The target is an HNH nuclease domain-containing protein from Enterobacteriaceae, and the sequence shown may be a single domain of it. The binder, an antibody Fv, meets it at a patch of helices and adjoining loops centered on a tyrosine.

Target sequence: MTNIERLERCADIMRRKWIYDPETGLLFSRETKDVLKGSMTNKGHLLVTVREGEFKVTLTYQKACYVYTYGAYDETLYEVHHVNLNKQDNRIKNLRLMPKEQHRLIHKNVRKLIRLGHTQWLQQQVIEASL

Starting antibody: VH: QVQLVQSGAEVKKPGSSVKVSCKASGGSFDIPAYNWVRQAPGQGLEWMGGIIPIQDPINYAQKFQGRVTITADKSTSTAYMELSSLRSEDTAVYYCARGGLGGGGLVSVMDVWGQGTTVTVSS VL: QSVLTQPPSASGTPGQRVTISCSGSSSIIGSNSVNWYQQLPGTAPKLLIYDNSIRPSGVPDRFSGSKSGTSASLAISGLQSEDEADYYCAAYDYRSRRWVFGGGIKLTVL

Backbone model:
Amino acid sequence: MTNIERLERCADIMRRKWIYDPETGLLFSRETKDVLKGSMTNKGHLLVTVREGEFKVTLTYQKACYVYTYGAYDETLYEVHHVNLNKQDNRIKNLRLMPKEQHRLIHKNVRKLIRLGHTQWLQQQVIEASL
Amino acid sequence: QVQLVQSGAEVKKPGSSVKVSCKASGGSFDIPAYNWVRQAPGQGLEWMGGIIPIQDPINYAQKFQGRVTITADKSTSTAYMELSSLRSEDTAVYYCARGGLGGGGLVSVMDVWGQGTTVTVSS
Amino acid sequence: QSVLTQPPSASGTPGQRVTISCSGSSSIIGSNSVNWYQQLPGTAPKLLIYDNSIRPSGVPDRFSGSKSGTSASLAISGLQSEDEADYYCAAYDYRSRRWVFGGGIKLTVL
């Protein structure tokens, strides 16, 4: 199973089992009506697990939201970026598919300027560049 | 019910540019993909490129890379396709088509089509 | 040169079952959903089948789609004179983020 096929299967399962609200950025279970809270990584990303039978794939919350809306993408070339840099804001308007090299450079520069104390100015510059 | 209404027919000279509009009504504009597909006389369908209005263009067909620019204006719910350096073989009907809510999401289906815009390139 | 290959024409008689094929690579047909578009003479294309086999509302159930390996098929049972049209297979390739169309097949109803 290719990476594209795996993500397309995730999209199908998620759309059958979950509801994505693009205006709040939240995934909900169709069965329980509860928000999928996810689990947090060391770097502050939320994770959700797509599960059906023996199929089990863990996605970042932003990847789940993007793939739910638009389907698969080539993970070797692209990543899902949070435009406002808030890793918990998964509204579709805050998600952008971005080439990996560009995304890596944005995060490297953001981390450097946060260490130097330039957080508000940098957030504005990255938002503008990501638009 | 979603509708796509395209701008009218155009006659252009070789070397010029054309910009075709596609106004959407009856649904959300910002989230679906909008695609441009052309058809030369007696020929098949040829995809040129597409855009999701809240993002950059999804891509352009390799054949048109460098000559085509696809944009969207959210305030008017209108997608645009501009083709530059026109040649006689660019004579075609140009369609816009909208992605639907089919199984592959809003990028992998073209379920609503505009009426087409005839562009004739002649000297 | 189309990434998706269709025969240029096909024919059938009213009431017959006709199968229209579409060939591609495993990276295109195997990995991505296949759509079918019908184009009646002088009209815009119309979505006939999406997601390999799903019919939109309003498409008769005598149209069916399937996919196996590197090939997709559109079957038309109970062929009617109004089925005379061009038929295109198409797919969005998630890897390249580009659409591909087959060359189209002209179906004639004799």

All structures here are computed models, so every effect on binding is a prediction rather than a measurement. Residues are numbered sequentially along each chain, not by an antibody convention.

In the starting model, all three heavy-chain CDR loops gather around target Y70, while light-chain CDR-L3 reaches target residues including E8, A72 and Y78. Each design is built on the best so far, called the current lead, and compared with it.

## Design 1: heavy-chain I31V + light-chain R97Y

Heavy-chain I31, in CDR-H1, rests against target Y70 and I92 and hydrogen bonds to Y70 through its backbone. Light-chain R97, in CDR-L3, lies against target Y78 and L97. In terms of predicted binding, I31V + R97Y is a large step backward from the current lead. No reliable binding pose emerges. Valine removes a methyl group and tyrosine replaces a flexible cation with a rigid ring, so either could spoil the fit.

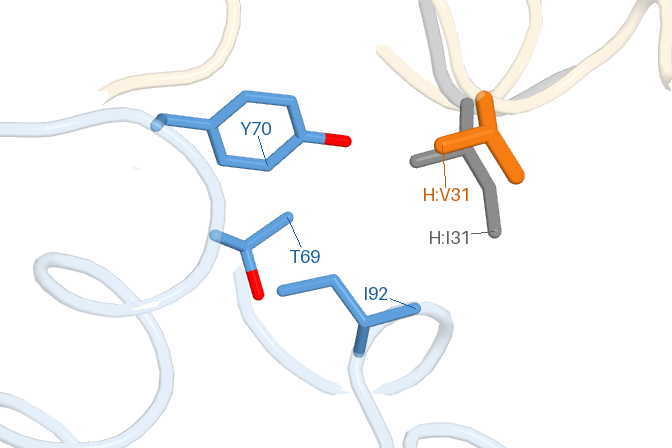
Heavy-chain I31V on the lead's pose near target T69, Y70 and I92, with the old side chain gray, the new one orange and target residues blue. These views use one predicted model apiece and draw its polar contacts as dashes; some don't hold up in repeat predictions, and the text doesn't count them.

## Design 2: heavy-chain I31V + Q55W

The same valine now accompanies a mutation in CDR-H2, where heavy-chain Q55 touches target R96 and hydrogen bonds to the backbone of target L95. With I31V + Q55W in place, the binder is predicted to underperform the current lead badly, and it cannot be placed with confidence. Tryptophan may be too bulky to keep glutamine's hydrogen bond, although I31V is also suspect.

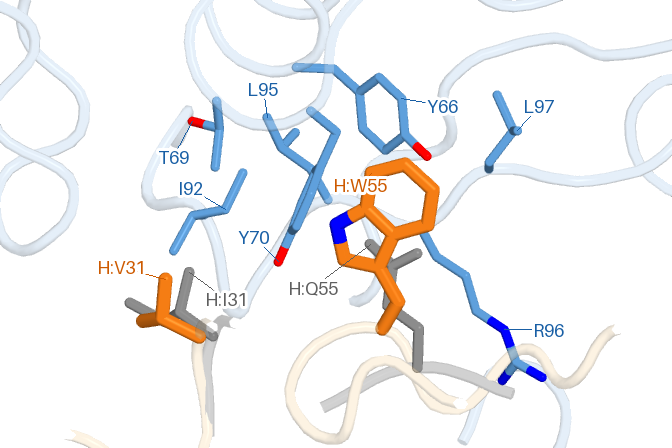
Heavy-chain I31V + Q55W on the lead's pose, with target Y70, I92, L95 and R96.

## Design 3: heavy-chain G102S + light-chain Y94L

Heavy-chain G102, in CDR-H3, makes no consistent target contact. Light-chain Y94, in CDR-L3, nestles against target I4, E8, G71 and A72 and hydrogen bonds to E8. Against the current lead, the variant loses heavily on predicted affinity, and its pose is uncertain. Leucine lacks both the ring and the hydroxyl of tyrosine, a plausible cause, though serine might also restrict the heavy-chain loop.

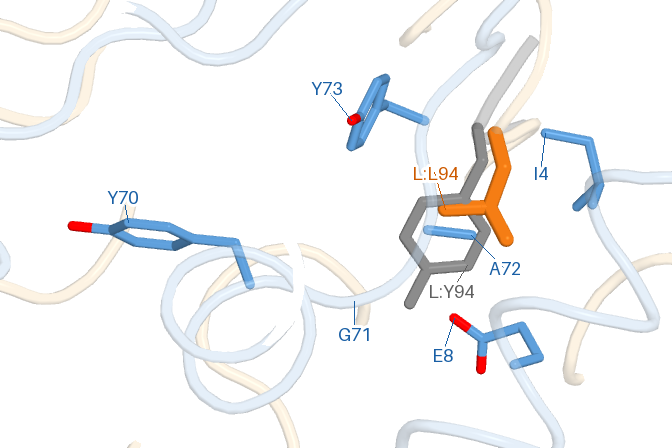
Light-chain Y94L on the lead's pose, with target I4, E8, G71 and A72.

## Design 4: heavy-chain I31L + light-chain Y94W

Leucine moves the branch point of the side chain touching target Y70 and I92, while tryptophan enlarges the ring beside target E8. Given these mutations, computed binding drops sharply, leaving no trustworthy model of the contacts. Both substitutions preserve chemical class, which suggests that exact shape, or the tyrosine hydroxyl, matters.

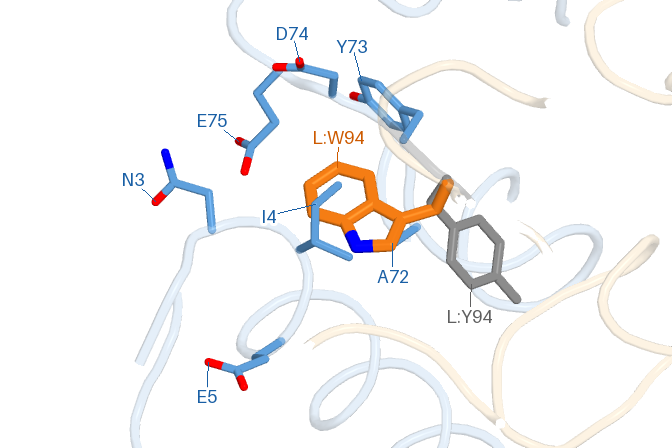
Light-chain Y94W on the lead's pose, with target I4, A72 and Y73.

## Design 5: heavy-chain F29S + light-chain V34L

Neither heavy-chain F29 in CDR-H1 nor light-chain V34 in CDR-L1 steadily touches the target. The binder bearing F29S + V34L is predicted to perform about like the current lead. It adopts a different pose, but the new residues also lack lasting contacts, which may explain the neutral result. The mutations are not kept.

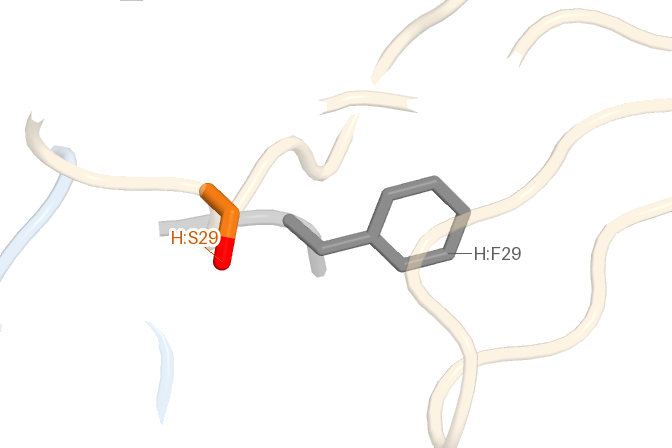
Heavy-chain F29S, with the earlier binder laid onto the new pose and no target residue close enough to draw.

## Design 6: light-chain Y94W + R97Y

Both mutations fall in CDR-L3, replacing the tyrosine bonded to target E8 and the arginine against target Y78 and L97. In terms of modeled binding, the pair makes the binder far inferior to the current lead. No dependable pose results. The loop may not accommodate two bulky new rings, or it may need the hydroxyl or charge that they displace.

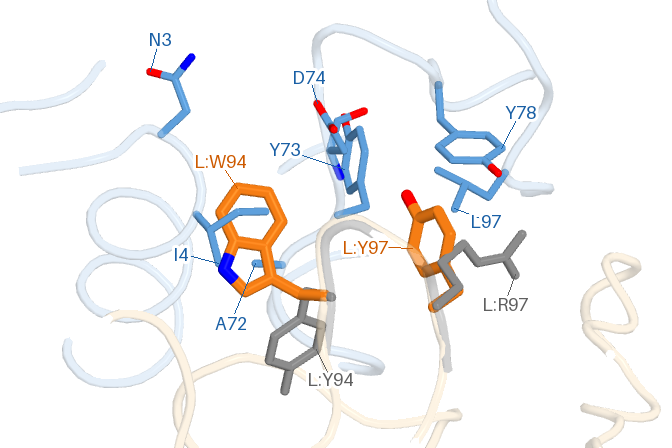
Light-chain Y94W + R97Y on the lead's pose, with target I4, A72, Y78 and L97.

## Design 7: heavy-chain L106P + light-chain S31R

Heavy-chain L106, in CDR-H3, touches target T69 and Y70 and shares a backbone-to-backbone hydrogen bond with T69. Light-chain S31, in CDR-L1, only grazes target I4, E5 and E8. In terms of predicted binding, L106P + S31R is an improvement over the current lead, and both mutations are carried forward.

Proline, which has no backbone NH, retains only the packing against T69, and the arginine finds no steady partner. These contacts do not explain the gain. Proline may stiffen the loop, or arginine may be drawn toward the acidic target surface nearby.

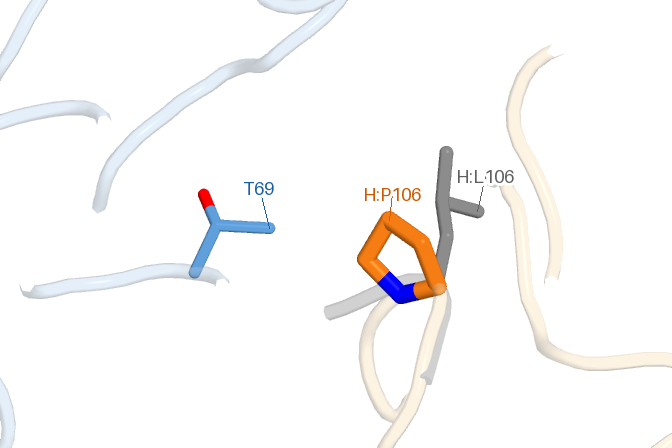
Heavy-chain L106P beside target T69, with the earlier binder laid onto the new pose.

## Design 8: heavy-chain I52L + V107S

Heavy-chain I52 in CDR-H2 and V107 in CDR-H3 both press against target Y70. With I52L + V107S in place, the binder is expected to fall far short of the current lead. Its placement becomes unreliable. Reshaping one nonpolar side chain and making the other small and polar probably disrupts the seat for the tyrosine ring.

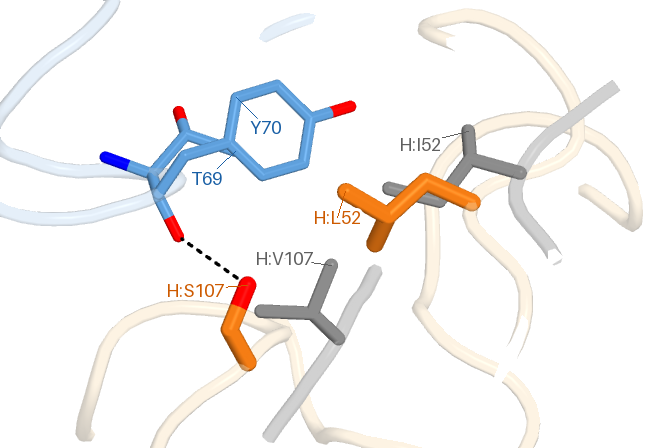
Heavy-chain I52L + V107S with target T69 and Y70.

## Design 9: heavy-chain Q55I + L101G

In the current lead, heavy-chain Q55 touches target Y70 and still bonds to the backbone of target L95. Heavy-chain L101, in CDR-H3, merely brushes target E23. Against the current lead, the Q55I + L101G variant wins on predicted affinity and takes its place.

Isoleucine gives up the hydrogen bond but stays against Y70, and glycine has no steady contact. The pose shifts: heavy-chain I54 leaves target K93 for Y70 and R96, and light-chain D51 gains a salt bridge to target R30. A nonpolar neighbor may suit Y70 better, or glycine may let CDR-H3 settle differently.

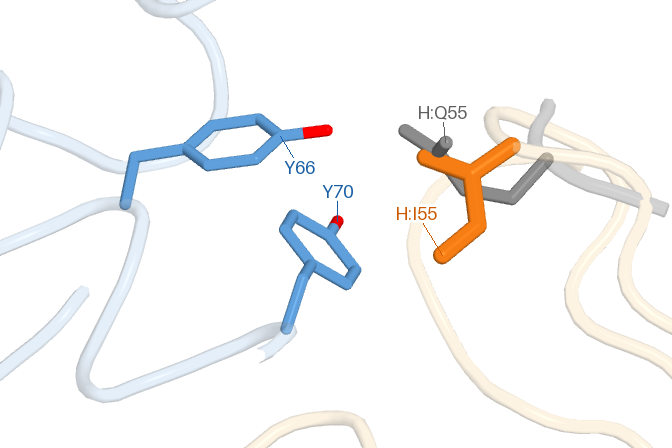
Heavy-chain Q55I near target Y66 and Y70, with the earlier binder laid onto the new pose.

## Design 10: heavy-chain S28W + V107L

Heavy-chain S28, in CDR-H1, has no regular partner on the target, whereas heavy-chain V107 supports target Y70. Given S28W + V107L, predicted binding falls steeply, and no convincing pose remains. Leucine is nonpolar but longer and differently branched, so position 107 may need valine's particular shape. The large tryptophan could also disturb CDR-H1.

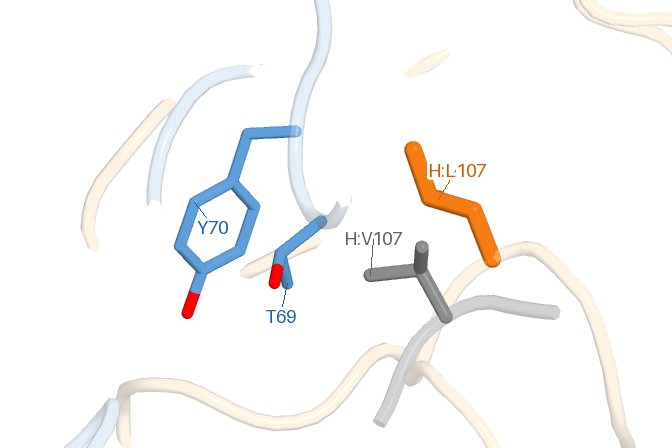
Heavy-chain V107L on the lead's pose, with target T69 and Y70.

## Design 11: heavy-chain I31N + V107I

Heavy-chain I31 now lies against target I92 and K93 while keeping its backbone bond to Y70, the residue that heavy-chain V107 touches. The binder bearing I31N + V107I is predicted to underperform the current lead by a wide margin. Its contacts cannot be assigned reliably. Asparagine brings a polar amide to a largely nonpolar contact, and isoleucine's extra methyl group may crowd Y70.

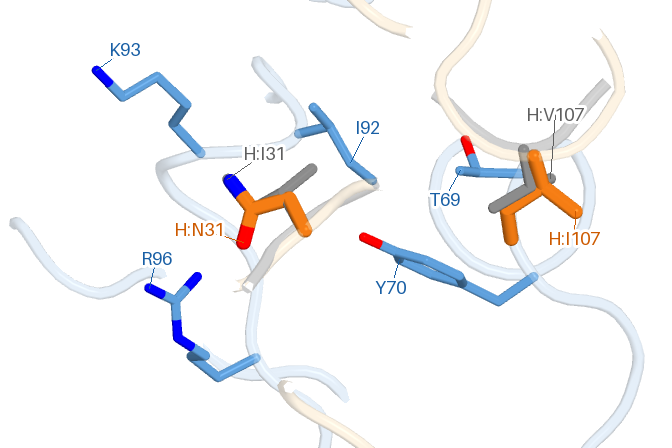
Heavy-chain I31N + V107I on the lead's pose, with target T69, Y70, I92 and K93.

## Design 12: heavy-chain P106D + light-chain R97Y

Heavy-chain P106 rests on target T69, and light-chain R97 now hydrogen bonds to the backbone of target Y70. For binding the target, P106D + R97Y is expected to make the binder much inferior to the current lead. The modeling settles on no clear pose. Aspartate may be costly to bury against T69, and every design containing R97Y has fared poorly, although never with that mutation alone.

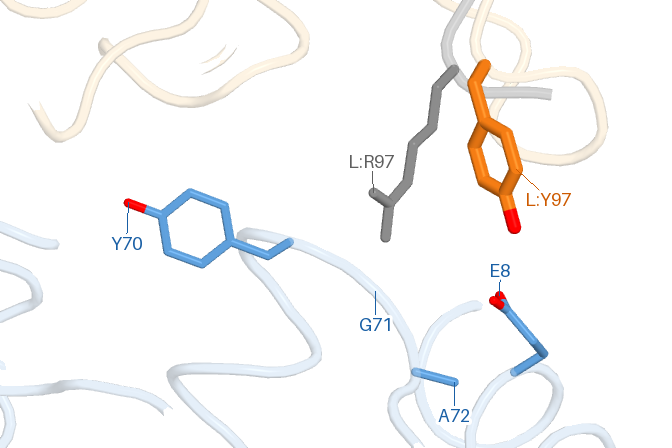
Light-chain R97Y on the lead's pose, with target E8, Y70, G71 and A72.

## Design 13: heavy-chain I52T + light-chain Y94W

Heavy-chain I52 still touches target Y70, while light-chain Y94 now lies against target R15. In terms of computed binding, I52T + Y94W is a major step backward from the current lead, with no credible pose to inspect. Threonine offers Y70 less nonpolar surface. Tryptophan can stack well on arginine, but may be too large for this loop position.

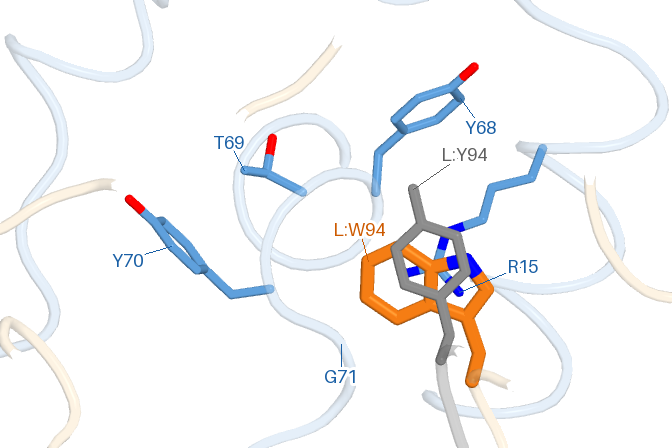
Light-chain Y94W with target R15, Y68 and Y70.

## Design 14: heavy-chain I55V + P106L

Valine trims the CDR-H2 side chain touching target Y70, and leucine returns in place of the proline on target T69. With I55V + P106L in place, the binder is predicted to outperform the current lead, and both mutations are kept.

Heavy-chain V55 holds the Y70 contact, while heavy-chain L106 reaches target P22 and I92 as well as T69. Light-chain R97 moves its hydrogen bond from the backbone of target Y70 to that of A72, and heavy-chain I54 leaves Y70. Leucine's broader packing may supply the gain. Since design 7 improves while removing this same leucine, its value may depend on the pose, or the accompanying mutations may be responsible.

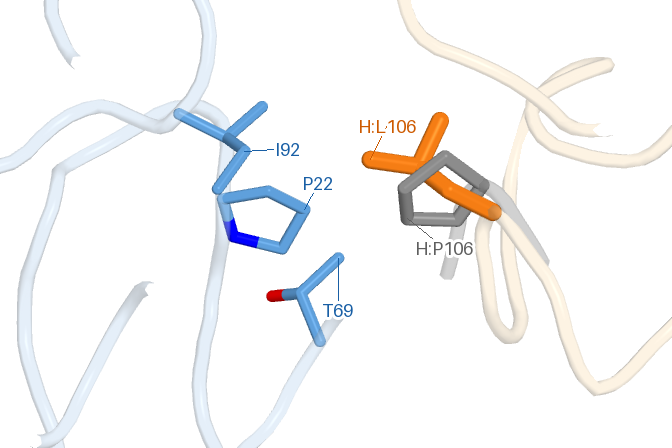
Heavy-chain P106L with target P22, T69 and I92.

## What the predictions favor

Design 14 is the best of the series, with predicted binding far better than the start and an interface modeled with moderate confidence. Its net mutations are heavy-chain Q55V + L101G and light-chain S31R.

Final antibody: VH: QVQLVQSGAEVKKPGSSVKVSCKASGGSFDIPAYNWVRQAPGQGLEWMGGIIPIVDPINYAQKFQGRVTITADKSTSTAYMELSSLRSEDTAVYYCARGGGGGGGLVSVMDVWGQGTTVTVSS VL: QSVLTQPPSASGTPGQRVTISCSGSSSIIGRNSVNWYQQLPGTAPKLLIYDNSIRPSGVPDRFSGSKSGTSASLAISGLQSEDEADYYCAAYDYRSRRWVFGGGIKLTVL

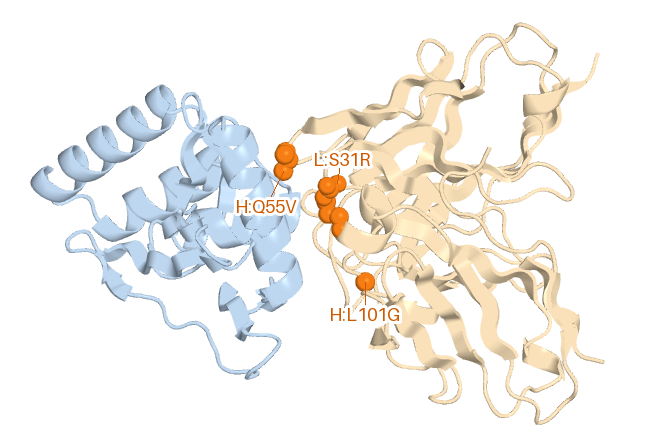
The whole final complex, with the target pale blue, the binder pale orange and side chains that differ from the start as orange spheres.

The predictions favor a closely fitted aliphatic surface around target Y70. Heavy-chain I52, V55 and V107 pack against it, while heavy-chain I31 bonds to it through the backbone and covers target I92 and K93. Heavy-chain I54 and L106 extend this surface toward target R96, P22 and T69.

Around that core, the favored light chain supplies complementary charges. Its R31 pairs with target D12, R95 with target E8 and D12, and D51 with target R30. Light-chain Y94 lies against target R15, and light-chain R97 bonds to the target backbone.

Heavy-chain positions 55 and 106 allow some variation, with isoleucine or valine at the first and leucine or proline at the second. Tryptophan at 55 and aspartate at 106 appear only in poor designs. So does every tested replacement of heavy-chain I31, I52 or V107 and light-chain Y94 or R97, however conservative. Because the mutations come in pairs, individual blame is uncertain, but the predictions favor keeping these five residues and avoiding added bulk or polarity around target Y70.